Side-chain substitutions in a nanobody against a Flexistipes protein

The target is a protein from the bacterium Flexistipes, assigned to the alkyl hydroperoxide reductase/thiol-specific antioxidant/Mal allergen family; the sequence used may be a single domain of it. The site is a largely helical surface edged by loops, with hydrophobic side chains lying among polar and charged ones. Every structure and outcome described here is a prediction, and none comes from a binding experiment.

Target sequence: MKKTNFRWLILPILIAGAFYITACTDKTDVETGNFTTMNKTGYIHFLEKNKGKVVLVNVFASWCPSCQYEMPLLNNIYSDFKGENFVMIGLSIDKKMNDLSKFIKEYNVDFPIYLGADDLMKHLKVTGVPETFLYDKKGKLVNKTIGPVNENYSEKFKNLL

Starting nanobody: QVQLQESGGGLVQAGGSLRLSCAASGNSISIYAMGWYRQAPGKEREFVAGIGIFGRARYADSVKGRFTISRDNAKNTVYLQMNSLKPEDTAVYYCAVLRNPSNTSVSNVAYWGQGTQVTVSS

Predicted starting complex, target first:
């Protein structure tokens, strides 16, 4: 109920209207379990818009032990590299939004999280979680890691920055 | 599970220095951000310093330029070098494992150490 501000959005255009619901995940979205879904078309546009940057995409689920194990490391990667030519997102395969919300809060995840639509998971040929996709500045997939990343993972993309 | 044991606390005169150590056991700290927190009598536990997996350090404003956090993953140990100590630095100091190095709130802490007393006399 507090996640919408229709009166606020309708007023003077002072803030861009309905587009705010897609721009970023905020504290309200996490608390209510309301997440933006990214489908195949959206993902292709996301990669296109981020050409010129290295892109890291992590496919995960809140119930996955290996995903839980690696999340502190992913938080460190995001914390250290988010101010460079680097973009990072998570694609959740969770079906229970309360579980995803609880996970994000518990692990203090602050990089953007989307729900990965089935057509996107099929497009990426995701067979399990976690899986991590790394794209260079030209939007080319240069690495796919099946299973958790380790403390040396940043070596895979430092040379691409 | 990570267990944390602090050492190196004690009594020191204002202007002095101490080096705190935090020995970790049970698991390697190489995949964790680490931090130091402190709690003075009657006050809430507060962030002092943090260090990411790749060595990037962060400090509370009250200790910047006086304290230095470092880590030695081969020894599974985190350090806090405290210089130019003031009476207001008197507290129990706790080592911590952090879930996110960008979030300094106590709710971000995954594991706490047992604490070591630092007392700075005027």
């Amino acid at each position: 109920m507090k996640k919408t501000n229709f009166r606020w959005l309708i007023l003077p255009i002072l803030i861009a209207g309905a587009f705010y619901i897609t721009a970023c995940t905020d504290k309200t979205d996490v608390e209510t379990g309301n997440f933006t879904t990214m489908n195949k078309t959206g993902y292709i546009h996301f990669l296109e818009k981020n050409k010129g940057k290295v892109v890291l995409v992590n496919v995960f689920a809140s119930w996955c032990p290996s995903c839980q194990y690696e999340m502190p490391l992913l938080n460190n990667i995001y914390s250290d590299f988010k101010g460079e030519n680097f973009v990072m997102i998570g694609l959740s395969i969770d079906k229970k939004m309360n579980d995803l919300s609880k996970f994000i809060k518990e692990y203090n995840v602050d990089f953007p999280i989307y729900l990965g639509a089935d057509d996107l998971m099929k497009h990426l040929k995701v067979t399990g979680v976690p899986e991590t996709f790394l794209y260079d500045k030209k939007g080319k997939l240069v690495n796919k890691t099946i299973g958790p990343v380790n403390e040396n993972y940043s070596e895979k993309f430092k040379n691409l920055l | 599970q990570v267990q944390l044991q602090e050492s190196g606390g004690g009594l020191v005169q204002a202007g002095g220095s101490l080096r705190l150590s935090c020995a970790a056991s049970g698991n390697s700290i190489s995949i964790y951000a680490m931090g130091w927190y402190r709690q003075a009598p009657g006050k809430e536990r507060e962030f002092v310093a943090g260090i990411g997996i790749f060595g990037r350090a962060r400090y509370a404003d009250s200790v910047k330029g006086r304290f230095t956090i470092s880590r030695d993953n081969a020894k599974n140990t985190v350090y806090l070098q405290m210089n130019s100590l003031k009476p207001e630095d008197t507290a129990v100091y706790y080592c911590a494992v952090l879930r996110n190095p960008s979030n300094t709130s106590v709710s971000n802490v995954a594991y706490w150490g047992q604490g070591t007393q630092v007392t700075v006399s005027s």

The binder is a 122-residue nanobody with three binding loops, CDR1 to CDR3, numbered sequentially rather than by an antibody scheme. Substitutions are always in the binder. Each trial is built on and compared with the current lead, the best design so far, which at first is the starting nanobody.

1. Y32F and I53F are made together. Tyr32 in CDR1 rests on target Pro72, while Ile53 in CDR2 lies against target Leu73 and Asn76, hydrogen bonding to the latter through its backbone. The variant ranks far worse, and no reliable complex is predicted. Either the lost hydroxyl or the extra bulk at position 53 could be responsible.

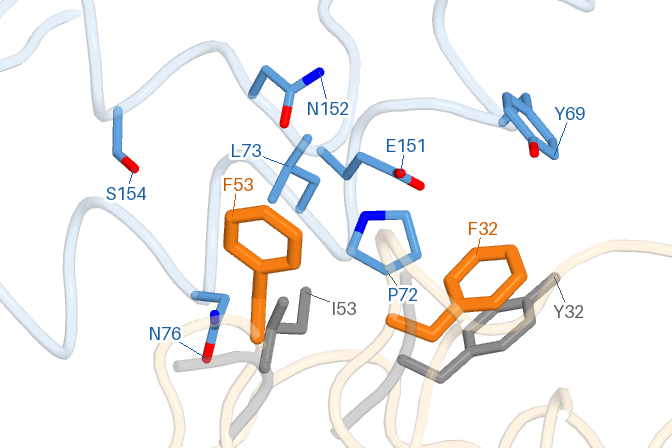
Y32F and I53F near target Pro72, Leu73 and Asn76, with old side chains in gray, new ones in orange and target residues in blue. Dashes in these pictures mark polar contacts in a single prediction; the text follows the consensus of the predictions, so the two can differ.

2. S30D and G52D introduce two carboxylates. Ser30 in CDR1 only grazes target Glu151, and Gly52 in CDR2 just reaches target Asn76. The pair is predicted to be severely damaging, leaving the binding position uncertain. Asp30 may repel the glutamate, and there may be no room for a side chain at position 52.

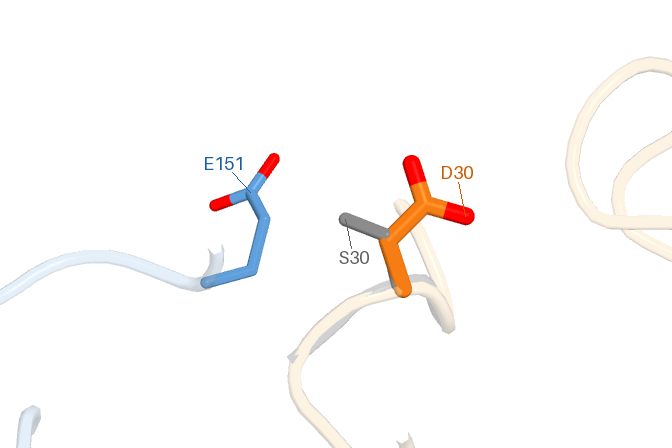
S30D beside target Glu151, with the variant overlaid on the earlier design's pose.

3. S30D is next combined with Y32N, altering the serine near target Glu151 and the ring that covers target Pro72. This is expected to hurt greatly, and the model finds no convincing fit. Asparagine cannot offer proline the broad face of an aromatic ring, although the aspartate remains an equally possible cause.

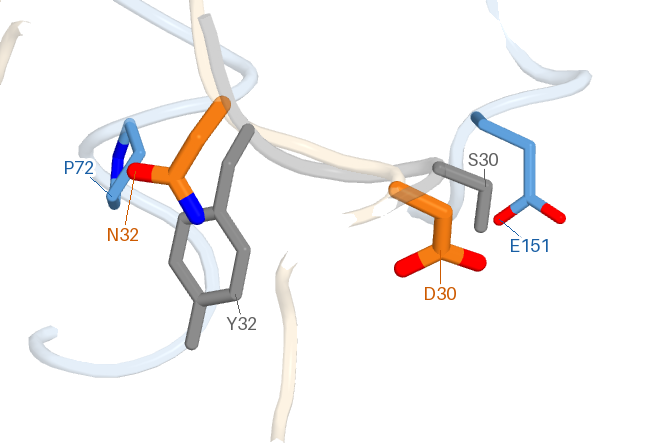
Y32N and S30D with target Pro72 and Glu151.

4. P101H and N103Y place larger rings in CDR3. Pro101 sits against target Asn75 and Asn76, and Asn103 touches and hydrogen bonds to target Asn108. The modelled interaction gets much weaker, with no dependable arrangement of the chains. Proline restricts the backbone, so replacing it may loosen the loop; either new ring might also crowd the surface.

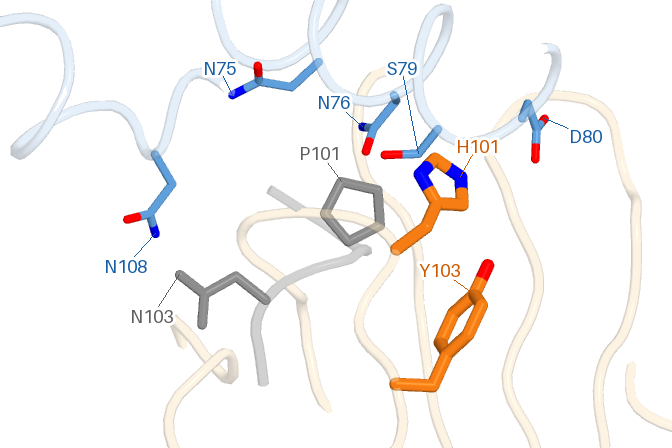
P101H and N103Y near target Asn75, Asn76 and Asn108.

5. This trial pairs F54L with N108R. Phe54 in CDR2 spans target Asn76, Ile77, Asp80, Phe81 and Ser154, and binder Asn108 in CDR3 touches and hydrogen bonds to the target's own Asn108. The design ranks worse. Leu54 retains only target Asp80 and Phe81, while Arg108 still touches target Asn108 but now bonds to the backbone of target Lys105. Binder Pro101 also loses target Asn75. The smaller footprint of leucine is a plausible cause, though it is not tested alone.

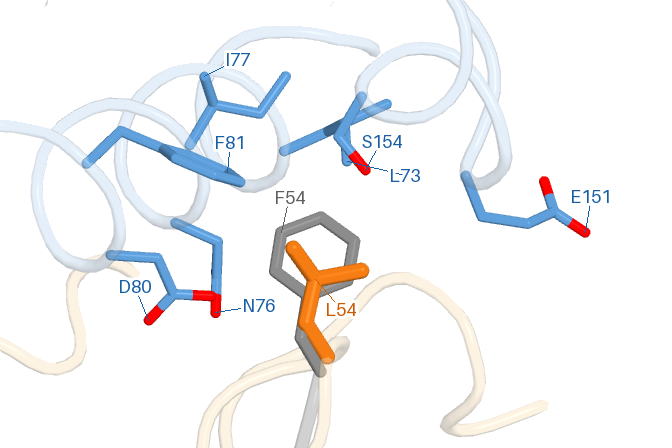
F54L among target Asn76, Ile77, Asp80, Phe81 and Ser154.

6. S30N and P101N put amides in place of the serine bordering target Glu151 and the proline on target Asn75 and Asn76. Together they are predicted to diminish binding sharply, and no trustworthy complex emerges. Removal of the proline is shared with trial 4, which raises suspicion without isolating it.

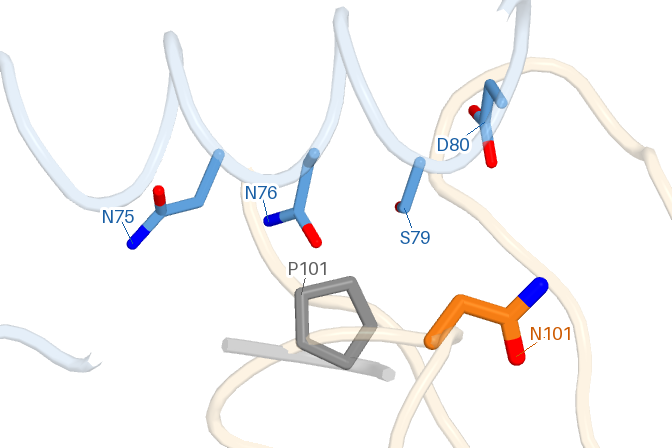
P101N facing target Asn75 and Asn76.

7. N100Q accompanies N103Y. Asn100 in CDR3 lies against target Asn75 and Asn108 and hydrogen bonds to the Asn108 backbone and to Asp110; binder Asn103 also bonds to target Asn108. The result ranks far worse and cannot be placed with confidence. Glutamine's extra methylene may push its amide out of register, but the bulky tyrosine, also present in trial 4, could suffice.

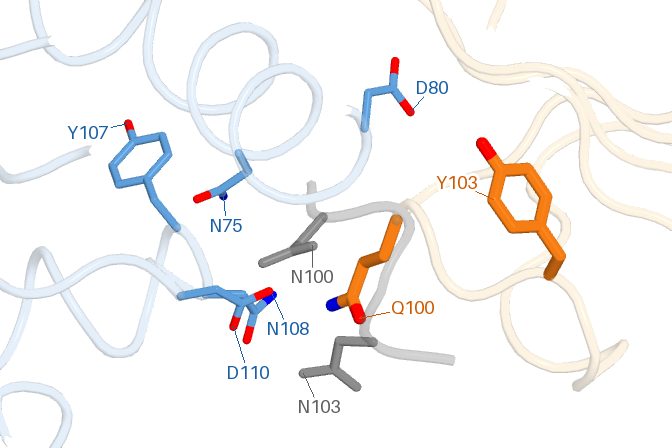
N100Q and N103Y near target Asn75, Asn108 and Asp110.

8. I31L is tried with P101H. Ile31 in CDR1 contacts target Tyr69 and Glu151, and Pro101 contacts target Asn75 and Asn76. The combination is expected to hurt badly, with the docking left unresolved. Leucine differs from isoleucine only in its branching, so the proline is again the likelier explanation.

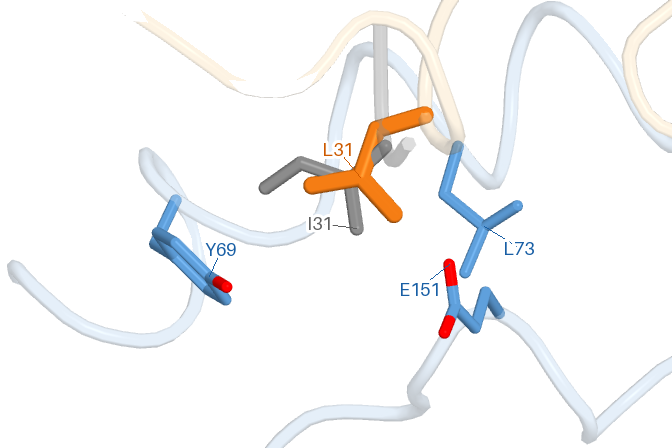
I31L near target Tyr69, Leu73 and Glu151.

9. N103S alone shortens the side chain that touches and hydrogen bonds to target Asn108. It is predicted to be advantageous, and the variant becomes the current lead. Ser103 makes only marginal contact with that asparagine, while binder Arg56 gains a salt bridge to target Asp80. The original hydrogen bond appears dispensable, and a smaller residue may let the nanobody settle differently.

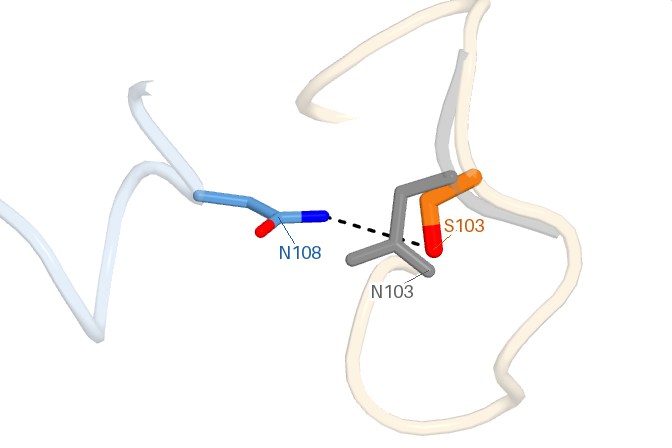
N103S beside target Asn108.

10. I53T and P101G reduce the nonpolar surface of two residues: Ile53, on target Leu73 and Asn76, and Pro101, on target Asn75 and Asn76. The modelled interaction gets far weaker, and no credible binding mode remains. Threonine is a poorer partner for leucine and glycine makes a loop more flexible, so both may contribute.

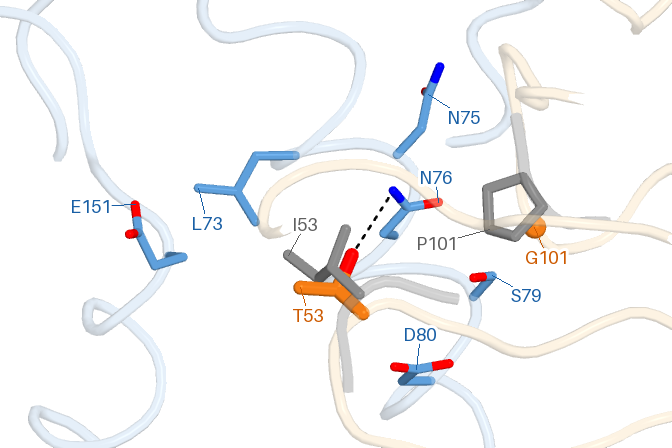
I53T and P101G near target Leu73, Asn75 and Asn76.

11. R56S is joined to P101N. Arg56 in CDR2 engages target Asp80 through close contact, a backbone hydrogen bond and the salt bridge, while Pro101 adjoins target Asn75 and Asn76. The variant ranks much worse, without a reliable placement. Serine lacks arginine's reach and charge, but its effect cannot be separated from the loss of proline.

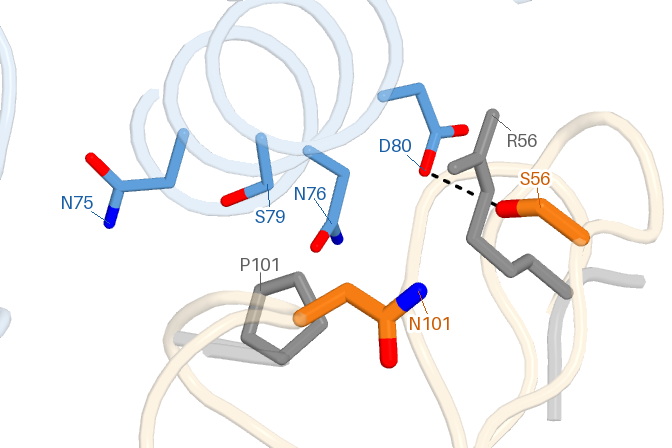
R56S and P101N with target Asn75, Asn76 and Asp80.

12. N108S alone shortens the binder asparagine that hydrogen bonds to target Asn108. It is predicted to be highly damaging, and the complex is no longer well defined. In this version of CDR3 the amide may help hold the loop in place, though one hydrogen bond hardly explains so large an effect.

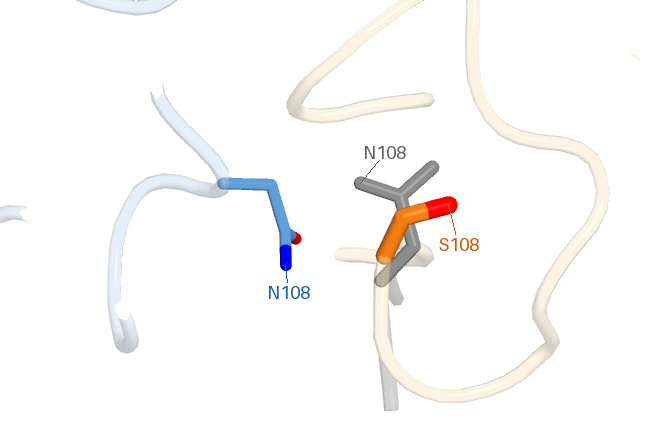
Binder substitution N108S opposite target Asn108.

13. F54M and S102T alter the ring lying across target Asn76, Ile77 and Asp80 and the CDR3 serine that hydrogen bonds to target Ser79. The pair is expected to hurt substantially, and yields no convincing complex. Flexible methionine may be a poor stand-in for a flat ring, or threonine's methyl group may crowd the loop.

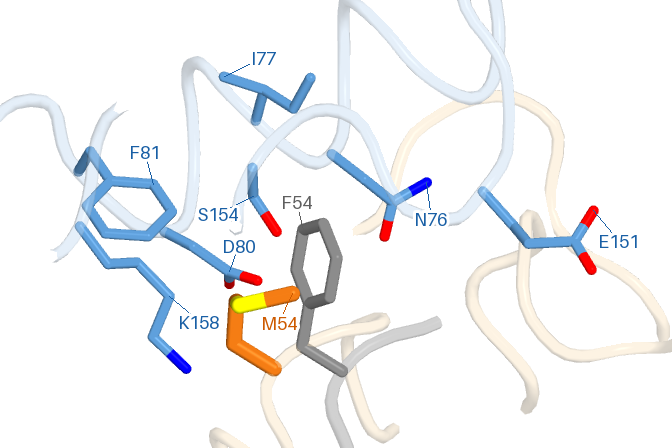
F54M near target Asn76, Ile77, Asp80 and Phe81.

14. R56N and N108D replace the arginine paired with target Asp80 and the binder asparagine bonded to target Asn108. Binding is predicted to diminish greatly, with the nanobody's position in doubt. Asn56 cannot form a salt bridge, and the side chain of Asp108 cannot donate a hydrogen bond; either loss might matter.

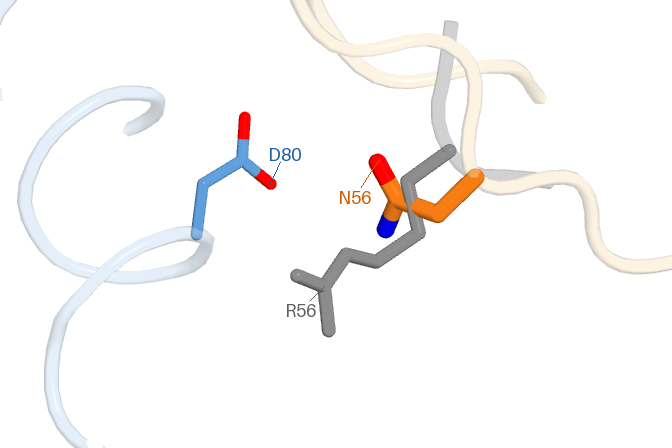
R56N beside target Asp80.

15. R99Y is combined with N108S. Arg99 in CDR3 lies along target Glu106 and Tyr107, bonding to the Glu106 backbone and, through its own backbone, to target Asn75. Binder Asn108 bonds to target Asn108. The design ranks better, and both substitutions enter the current lead. Tyr99 keeps the Asn75 bond and rests on target Pro72 and Tyr107. Ser108 bonds through its backbone to target Asn108, against which binder Ser103 now fits. Binder Ile31, Phe54 and Pro101 lose target Glu151, Ser154 and Asn75, respectively. Since N108S alone ranks far worse on the same lead, the gain probably comes from the tyrosine nestling against two rings, or from the two changes cooperating.

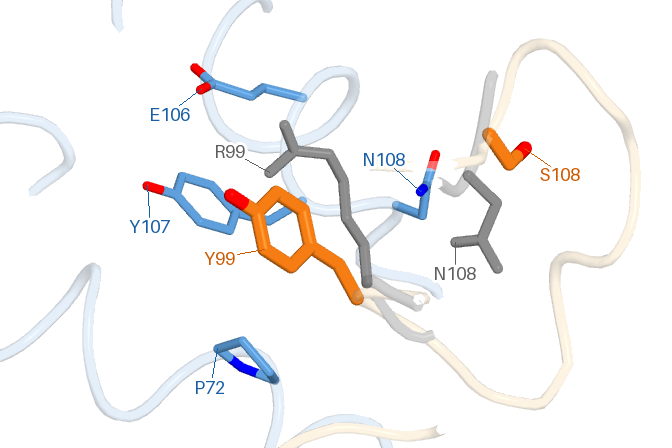
R99Y and N108S with target Pro72, Glu106, Tyr107 and Asn108.

16. I31M and S102D change the isoleucine that now touches only target Tyr69 and the serine bonded to target Ser79. The modelled interaction gets stronger, and both are carried forward. Met31 reaches target Tyr69, Leu73, Asn150 and Glu151. Asp102 keeps the Ser79 bond and forms a salt bridge with target Lys82, although it lies near the like charge of target Asp110. Target Ser79 also gains hydrogen bonds from binder Arg56 and contact with binder Pro101. Methionine's longer reach and the new charge pair are both plausible contributors.

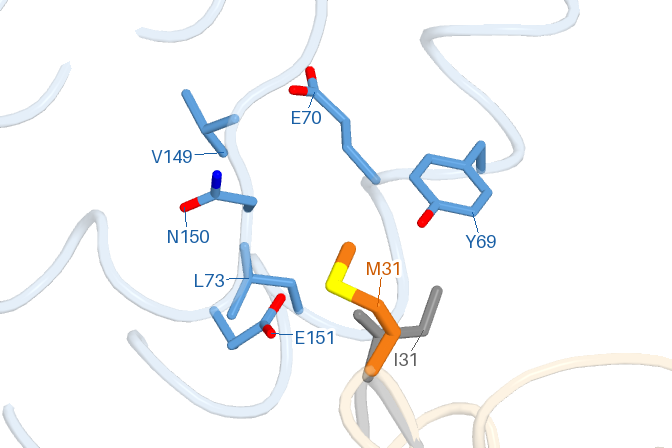
I31M among target Tyr69, Leu73, Asn150 and Glu151.

17. R56K keeps the positive charge of an arginine that hydrogen bonds to the side chain and backbone of target Ser79 and forms a salt bridge with target Asp80. The substitution is predicted to be tolerated, ranking about the same, so the current lead keeps arginine. Lys56 only brushes those two residues. The specific bonds thus seem inessential here, and a nearby positive charge may be enough.

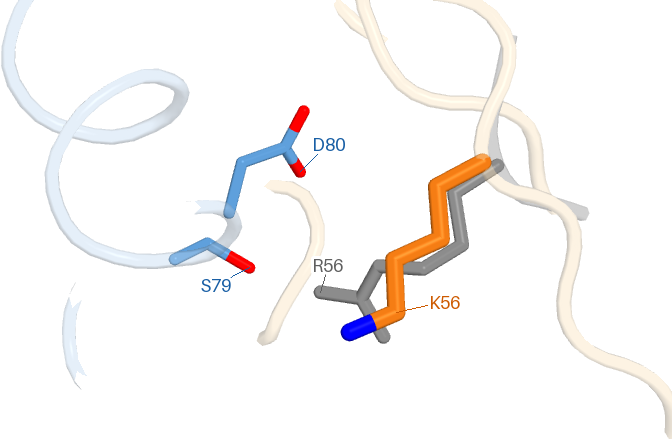
R56K near target Ser79 and Asp80.

18. F54D exchanges the ring resting on target Asn76, Ile77 and Asp80 for a carboxylate. The variant ranks far worse, with no dependable complex, and is set aside. Aspartate probably both uncovers the hydrophobic Ile77 and repels Asp80. As a single substitution, it ties the loss directly to position 54.

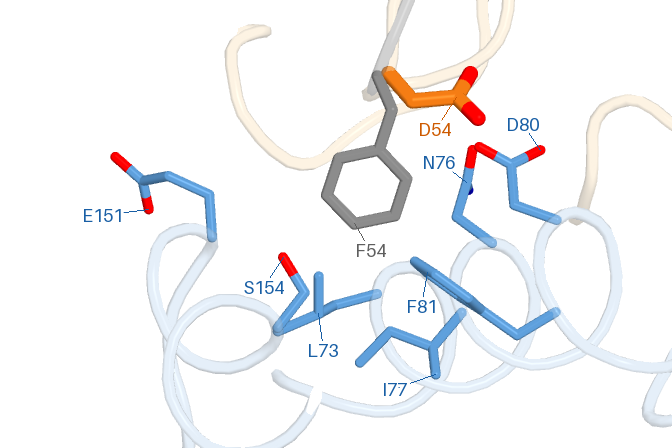
F54D near target Asn76, Ile77 and Asp80, with the variant overlaid on the earlier design's pose.

The best design overall is that of trial 16, carrying I31M, R99Y, S102D, N103S and N108S. It ranks far better than the starting nanobody, and its interface is predicted with confidence.

Final nanobody: QVQLQESGGGLVQAGGSLRLSCAASGNSISMYAMGWYRQAPGKEREFVAGIGIFGRARYADSVKGRFTISRDNAKNTVYLQMNSLKPEDTAVYYCAVLYNPDSTSVSSVAYWGQGTQVTVSS

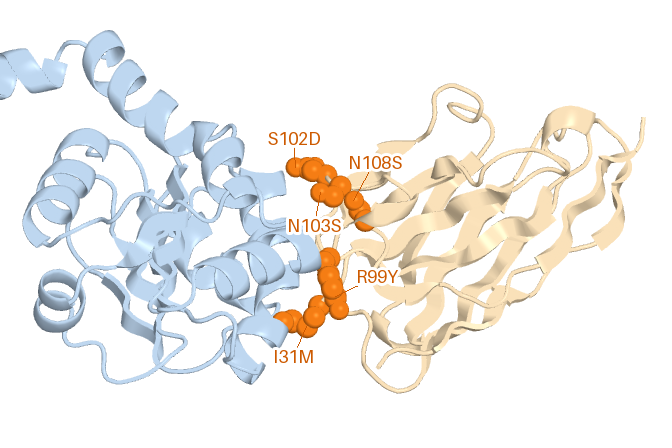
The whole final complex, with the target in pale blue, the binder in pale orange and side chains that differ from the start as orange spheres.

Against this target, the predictions favor hydrophobic and aromatic side chains along the helical face. Binder Met31 and Ile53 meet target Leu73, Tyr32 and Tyr99 share target Pro72, and Phe54 covers target Asn76, Ile77 and Asp80. Polar residues complete the interface: Asn100 bonds to target Asn108 and Asp110, Asp102 pairs with target Lys82, and either arginine or lysine serves at position 56, near target Asp80. A small serine is favored at position 103, whereas serine at binder position 108 is favored only in company with Tyr99.

The predictions argue against an acid at position 54, and every other replacement of that ring also accompanies a worse ranking. They likewise discourage replacing Pro101, Tyr32 or Ile53, putting aspartate at position 30 or enlarging position 103, although those changes are tested only in pairs and their individual costs remain uncertain.